A phenylalanine on a strand of glutaredoxin from *Desulforhopalus singaporensis* lay at the centre of this site, where a nanobody met it with both backbone and side chain. Glutaredoxins are small enzymes that use thiol chemistry to reduce disulfide bonds. Everything reported here, structures and binding outcomes alike, came from computation and not from the bench.

Target, glutaredoxin: MAGSYPQIKLYAVSTCSHCRALMEFLQQNRLPFEFVYVDELLGEERRDTIKKVKQVNKRCSFPTTVIGEAVVVGFKEDELKEVLGI
Binder, starting nanobody: QVQLVESGGGLVQAGGSLRLACIASGRTSSVKAMAWFRQAPGKEREFVAAILIRSDFTYYGESVKGRFTISRDNAKNTVYLQMNRLKPEDTAVYFCAAVKSSVIRISSEERAAFWGQGTQVTVSS

Here is the predicted structure of the unmutated complex.
Amino acid sequence: MAGSYPQIKLYAVSTCSHCRALMEFLQQNRLPFEFVYVDELLGEERRDTIKKVKQVNKRCSFPTTVIGEAVVVGFKEDELKEVLGI
Amino acid sequence: QVQLVESGGGLVQAGGSLRLACIASGRTSSVKAMAWFRQAPGKEREFVAAILIRSDFTYYGESVKGRFTISRDNAKNTVYLQMNRLKPEDTAVYFCAAVKSSVIRISSEERAAFWGQGTQVTVSS
Repeated sequence: MAGSYPQIKLYAVSTCSHCRALMEFLQQNRLPFEFVYVDELLGEERRDTIKKVKQVNKRCSFPTTVIGEAVVVGFKEDELKEVLGI
Repeated sequence: QVQLVESGGGLVQAGGSLRLACIASGRTSSVKAMAWFRQAPGKEREFVAAILIRSDFTYYGESVKGRFTISRDNAKNTVYLQMNRLKPEDTAVYFCAAVKSSVIRISSEERAAFWGQGTQVTVSS
């Protein structure tokens, strides 16, 4: 394959409408991504995941999307398109 | 500890429809997502569709989007794949898979923990 996608990792909450909208946006644009519903995590896994989110988003709000070196907080379609080059 | 049994495969003419079912049993409360994959002879296994148990969010492979619908019946621990406007290219063994991992990679089999034995779908022209 010529070129590769930046790795997309989505931190989300399962009941969050903006998180669902973001996942729909990624699907519509045929972008593979990895995600976790933080509200499904327990114990040490939850703590470790919260720590990772806070490292890139101090408010620890959702959705938080890491795209290579970039971070997009919330569902900001224009910002996502700019970062993803689409 | 999760058993998956597929059904509903068969022979159908192009343009036709089939509905696949995947019945899950055992320790199903830990399942985070259910998915369908397919494998045609000589090809790598291909992602078809997934449904996230907690949110009912659905995701589709590009080649089936708009034609296939994944759904589930929580009361029966069953996930369905409605396949419409079938093409000869849809001919494959269809596998149901279950994901227990909290980290999910959409369209990837990497996180699948349990697999059914598969059901054959053959679409004739």

Numbering runs sequentially along each chain. The phenylalanine was the target's F35. The binder's I104, in CDR3, paired with it backbone to backbone and rested its side chain on it, while the binder's L52, in CDR2, covered F35 and Y37. Around this greasy centre the target was strongly charged. Its E34 faced the binder's R105 and R111, its D39 faced R54, and its R30 faced E62. To one side, the binder's F57 and Y59 met a helix carrying the target's R20, M23, E24 and Q27.

The first mutant was R54K/I104L. R54 made a salt bridge with the target's D39, hydrogen-bonded to S14 and touched E40; I104 held F35 as described. Lysine keeps the positive charge, and leucine keeps the greasy character. Were the binder to take on this pair, the predicted result would be a large loss of binding. Neither new side chain could be placed dependably in the model, and with two mutations made together the fault could not be assigned. The starting nanobody remained the working design.

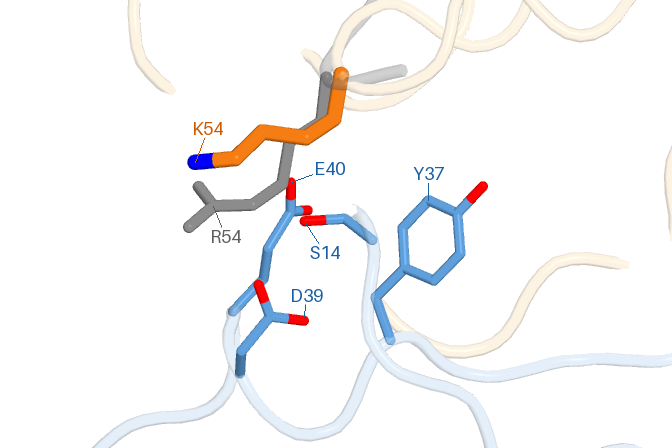
Close-up of R54K, with the old side chain in gray, the new one in orange and the target's S14, Y37, D39 and E40 in blue. Here and below, any dashes link polar atoms that lie close in one sampled model; only those that persist from model to model count as bonds in the text.

Next came D56M/I104V. The binder's D56, in CDR2, made only slight contact with the target's R20, and I104 again sat on F35. Methionine removes a negative charge; valine is a slightly smaller relative of isoleucine. If I had to sum up D56M/I104V in a word, it would be worse, and by a wide margin in the prediction. The model gave no trustworthy position for either residue, so the loss belonged to the pair. The working design was unchanged.

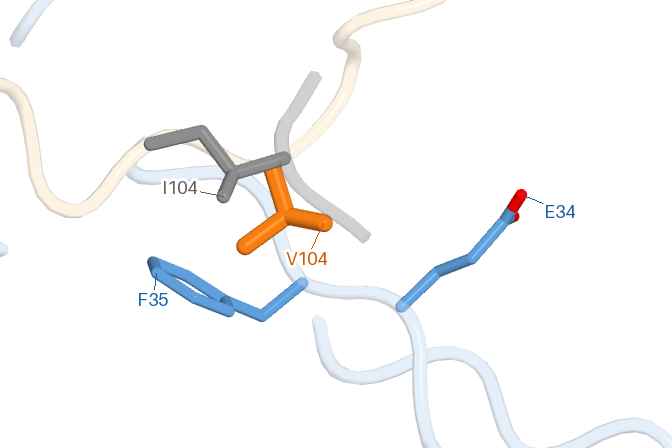
Close-up of I104V beside the target's E34 and F35.

The third mutant carried F57V alone. F57 spread its ring over the target's helix, touching R20, M23 and E24. If we introduced F57V, what we would expect to see is looser binding. Valine's placement was uncertain, but a likely reason was size: it is smaller than phenylalanine and has no aromatic ring with which to cover the helix. F57 was kept.

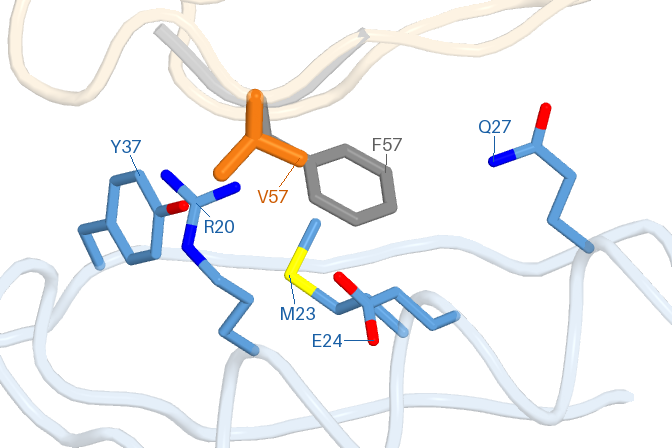
Close-up of F57V, laid onto the earlier design's pose, near the target's R20, M23, E24, Q27 and Y37.

L52V/R54K followed. L52 touched the target's F35 and Y37, while R54 held D39 and S14 and lay beside E40. The mutations shortened one greasy side chain and exchanged one positive charge for another. Here is my read on L52V/R54K: probably a large gain in affinity, as modelled. V52 kept F35 but let go of Y37. K54 lay against S14, Y37 and E40, giving up the salt bridge with D39 and the hydrogen bond to S14. Elsewhere, the binder's K32, in CDR1, formed a salt bridge with E40, and this new pairing of opposite charges may have helped. The two mutations were not separated, so they share the credit. Both were carried forward, and this mutant became the working design.

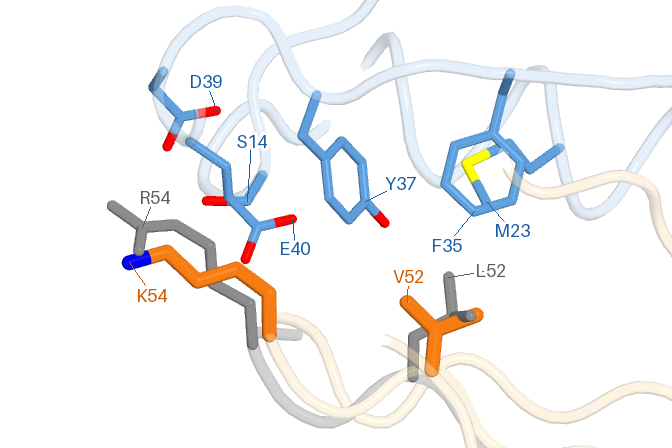
Close-up of R54K and L52V with the target's S14, M23, F35, Y37, D39 and E40.

The fifth mutant, V103I, enlarged a CDR3 side chain that lay against the target's E34. Were the binder to take on V103I, the result would be a loss of binding, according to the prediction. Isoleucine still touched E34, so the contacts did not explain the fall; perhaps the extra greasy bulk simply had little to offer an acidic neighbour. V103 stayed in the working design.

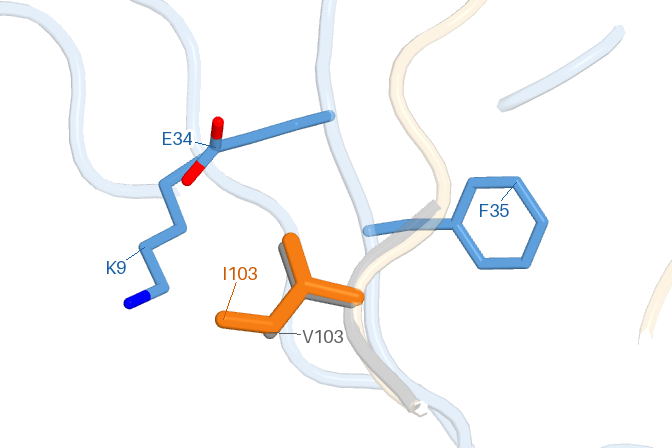
Close-up of V103I with the target's K9, E34 and F35.

Y59S replaced a large aromatic residue in CDR2 with a small polar one. In the working design, Y59 touched only the target's Q27. If I had to sum up Y59S in a word, it would be better, on the computed evidence. S59 hydrogen-bonded to Q27, and F57 now reached Q27 as well, although the neighbouring Y60 lost its backbone hydrogen bond to that residue. A small polar side chain probably suited the polar glutamine better than a bulky ring did. Y59S was carried forward, joining L52V and R54K in the working design.

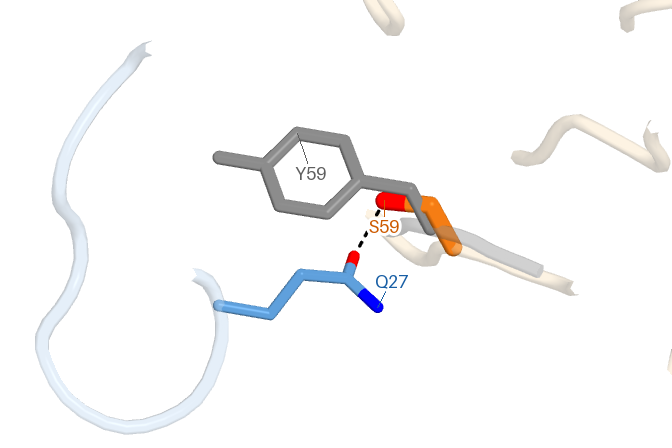
Close-up of Y59S at the target's Q27.

I104L was then tried on its own. The residue it replaced paired with F35 through its backbone and covered it with its side chain. If we introduced I104L, the expected outcome would be looser binding. Leucine kept both the backbone pairing and the contact with F35, so the listed contacts did not account for the drop. The two residues are equal in size but branch differently, and shape may have mattered. I104 was retained.

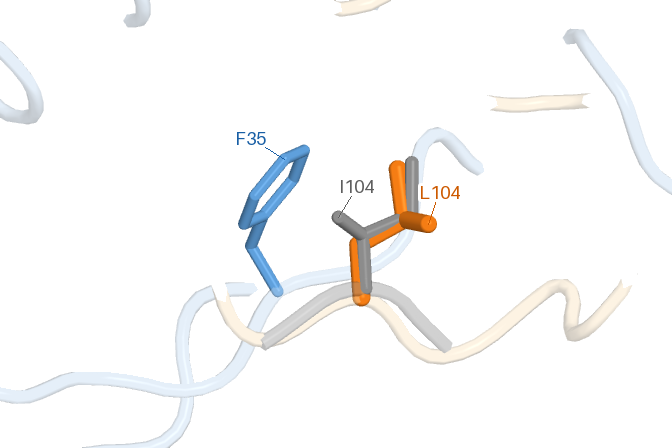
Close-up of I104L against the target's F35.

D56G took away the side chain of D56, which had only a glancing contact with the target's R20. Here is my read on D56G: probably a large loss in affinity, if the model is to be trusted. The glycine's contact with R20 was just as slight, so the contacts did not explain a fall of this size. Losing a negative charge in the neighbourhood of a positive residue is one possibility. The working design kept D56.

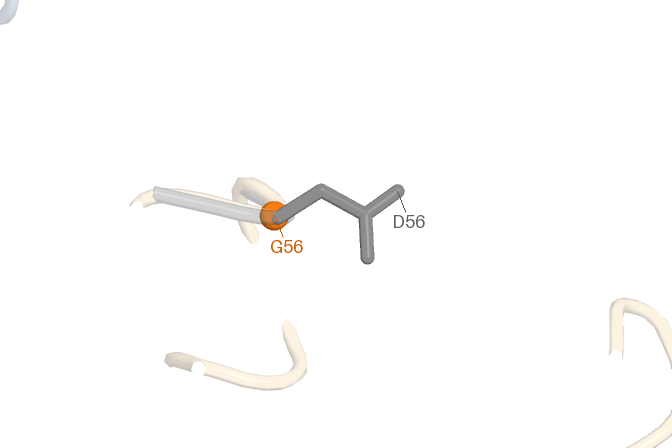
Close-up of D56G, with no target residue close enough to be drawn.

V103I was now repeated, this time in a working design that carried S59. V103 still lay against E34. Were the binder to take on V103I here, the result would be a large loss of binding by prediction, a steeper fall than before. Once more isoleucine kept the contact with E34, and the contacts gave no reason for the difference. V103 was left in place.

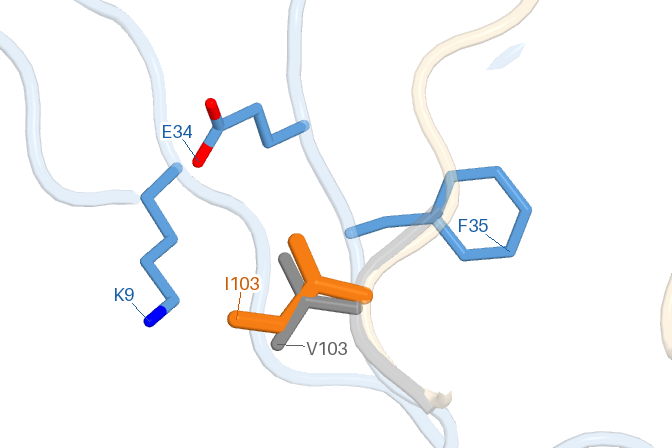
Close-up of V103I in the design carrying S59, with the target's K9, E34 and F35.

V103I/I104L joined two mutations already seen singly, at neighbouring positions facing E34 and F35. If I had to sum up V103I/I104L in a word, it would be worse, with a large predicted deficit. Neither side chain could be positioned reliably. The result agreed with the single mutants, each of which had also fallen short. The working design did not change.

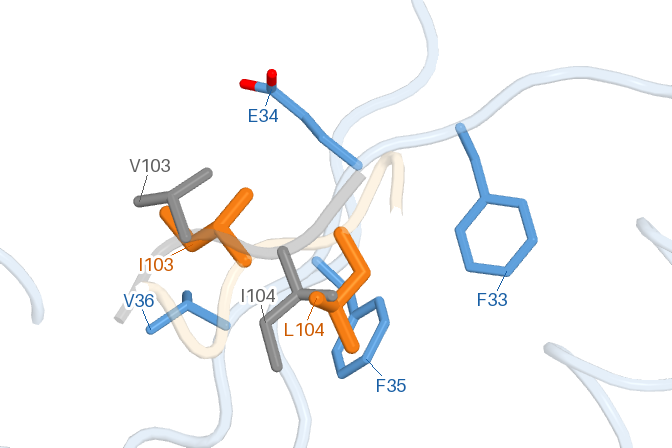
Close-up of I104L and V103I, laid onto the earlier design's pose, with the target's F33, E34, F35 and V36.

S59Y/I104L restored the original tyrosine, at the cost of the serine's hydrogen bond to Q27, and again put leucine over F35. If we introduced S59Y/I104L, the model would have us expect much looser binding. The poses of both residues were unreliable. Each change had already counted against the design by itself, since S59Y merely reversed Y59S. S59 and I104 were both kept.

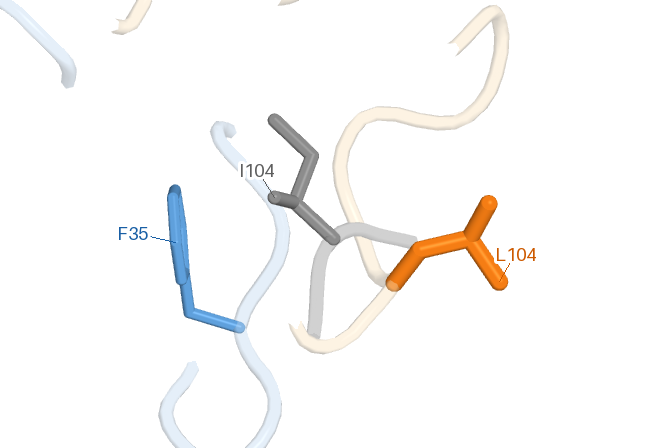
Close-up of I104L from the S59Y/I104L mutant, laid onto the earlier design's pose, at the target's F35.

S59Y/R111S paired the same reversal with a change in CDR3, where R111 made a salt bridge with the target's E34. Serine is shorter and uncharged. Here is my read on S59Y/R111S: probably a loss in affinity, going by the computed ranking. Y59 lay against Q27 without the hydrogen bond, F57 no longer reached Q27, and S111 had no steady contact with the target. There were gains too: Y60 recovered its backbone hydrogen bond to Q27, and I106 paired backbone to backbone with F33 and touched it. The loss of the charge pair with E34 may have contributed, but R111S was never tested alone. The working design stood.

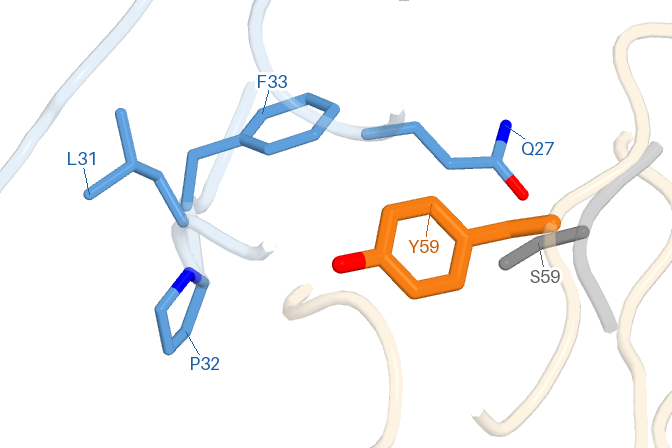
Close-up of S59Y with the target's Q27, L31, P32 and F33.

I104F/R111K placed a larger aromatic side chain over F35 and exchanged the arginine facing E34 for lysine, preserving its charge. Were the binder to take on I104F/R111K, the result would be a large loss of binding, again as a prediction. Neither new residue settled into a dependable position, and the two effects could not be told apart. Both original residues were kept.

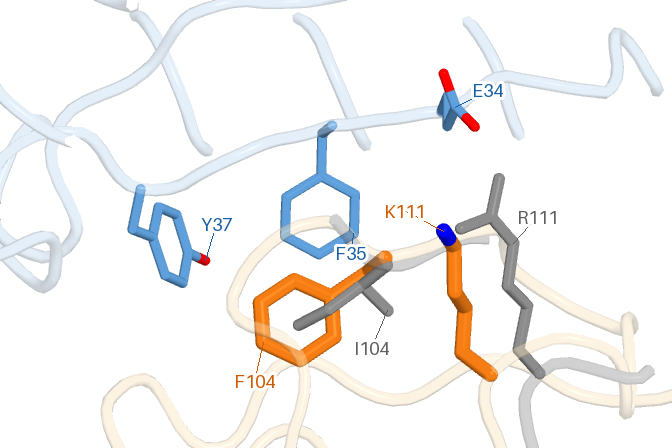
Close-up of I104F and R111K with the target's E34, F35 and Y37.

K54Y/F57Y brought two tyrosines into CDR2. K54 lay against S14, Y37 and E40; F57 covered R20, M23, E24 and Q27. One mutation removed a positive charge, and the other added a hydroxyl to an aromatic ring. If I had to sum up K54Y/F57Y in a word, it would be worse, and markedly so in the modelling. With both positions poorly defined, blame could not be divided between them. The working design was retained.

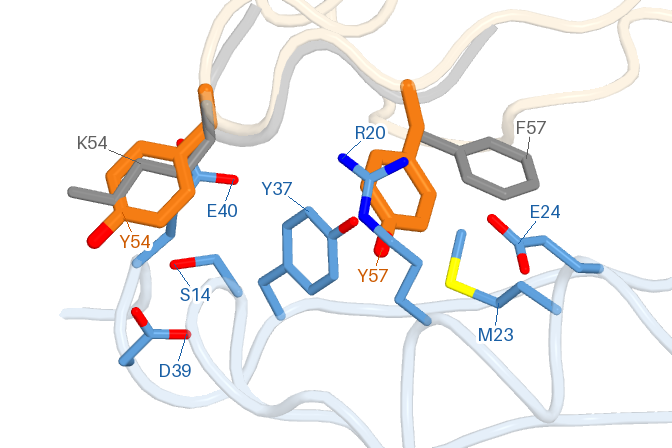
Close-up of F57Y and K54Y, laid onto the earlier design's pose, with the target's S14, R20, M23, E24, Y37, D39 and E40.

F57L tested a non-aromatic but still greasy residue against the same four helix residues. If we introduced F57L, we would expect to see much looser binding. Leucine's position was not reliable, but the likely reason matched that for valine: a smaller side chain without a ring to cover the helix. F57 remained.

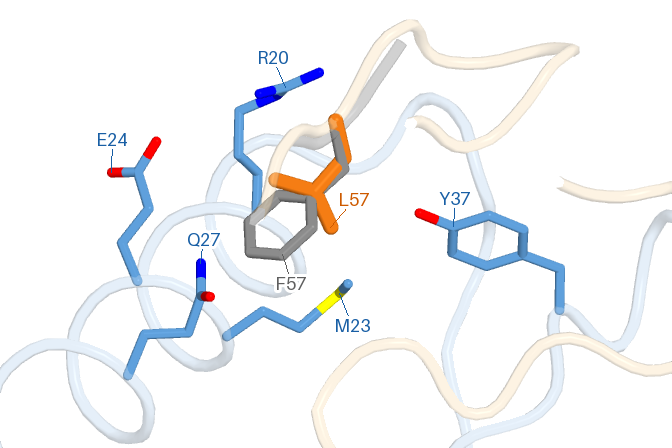
Close-up of F57L, laid onto the earlier design's pose, near the target's R20, M23, E24, Q27 and Y37.

S59Q/I104M lengthened the polar side chain facing Q27 and put a flexible, greasy one over F35. Here is my read on S59Q/I104M: probably a large loss in affinity, as computed. Q59 touched Q27 but did not keep the serine's hydrogen bond, which may have cost something. M104 preserved both the backbone pairing and the contact with F35, so its share remained unclear. Neither mutation was adopted.

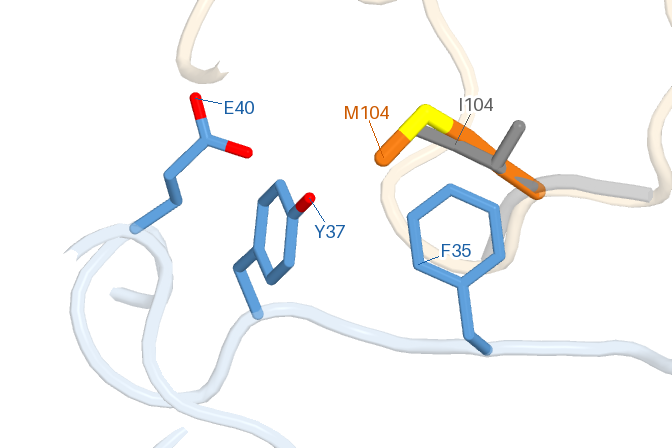
Close-up of I104M with the target's F35, Y37 and E40.

The best design overall was therefore the starting nanobody with L52V, R54K and Y59S. It was predicted to bind far better than the start, though its modelled interface deserved only moderate confidence.

Final design: QVQLVESGGGLVQAGGSLRLACIASGRTSSVKAMAWFRQAPGKEREFVAAIVIKSDFTSYGESVKGRFTISRDNAKNTVYLQMNRLKPEDTAVYFCAAVKSSVIRISSEERAAFWGQGTQVTVSS

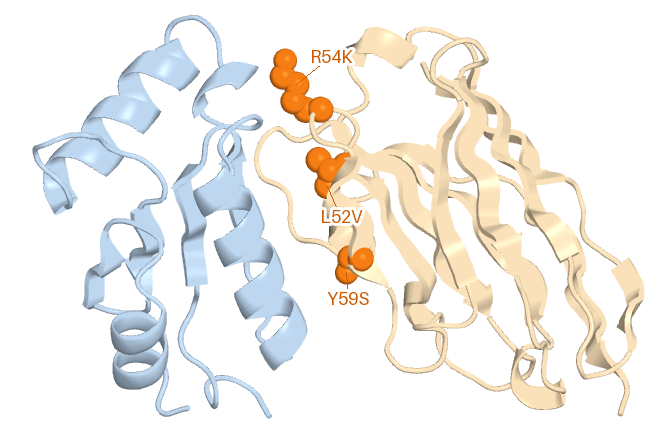
The whole final complex, with the target in pale blue, the binder in pale orange and the side chains that differ from the start, at 52, 54 and 59, as orange spheres.

For this face of glutaredoxin, the predictions favor a compact greasy contact on F35, framed by matched charges. Position 104 carried the centre and favored isoleucine: leucine lost ground alone, while valine, phenylalanine and methionine did so only in company. Its neighbour, 103, favored valine over isoleucine in both settings. Position 57 called for phenylalanine over the helix, since valine and leucine both fell short; tyrosine was tried only beside K54Y, so its verdict is less certain. Position 59 favored a small polar residue for Q27, with serine ahead of tyrosine and glutamine doubtful. Valine at 52 and lysine at 54 worked well together, but their separate merits are unknown.

The target's acidic residues favor positive partners: K32 for E40, and R105 and R111 for E34. Its R30 favors the negative E62. Of these, only R111 was altered, and always alongside another change. D56 is best left alone, though its contacts do not show why. The changes to avoid are extra bulk at 103, a smaller non-aromatic residue at 57, and any casual replacement of I104, where keeping the contact with F35 did not guarantee keeping the predicted affinity.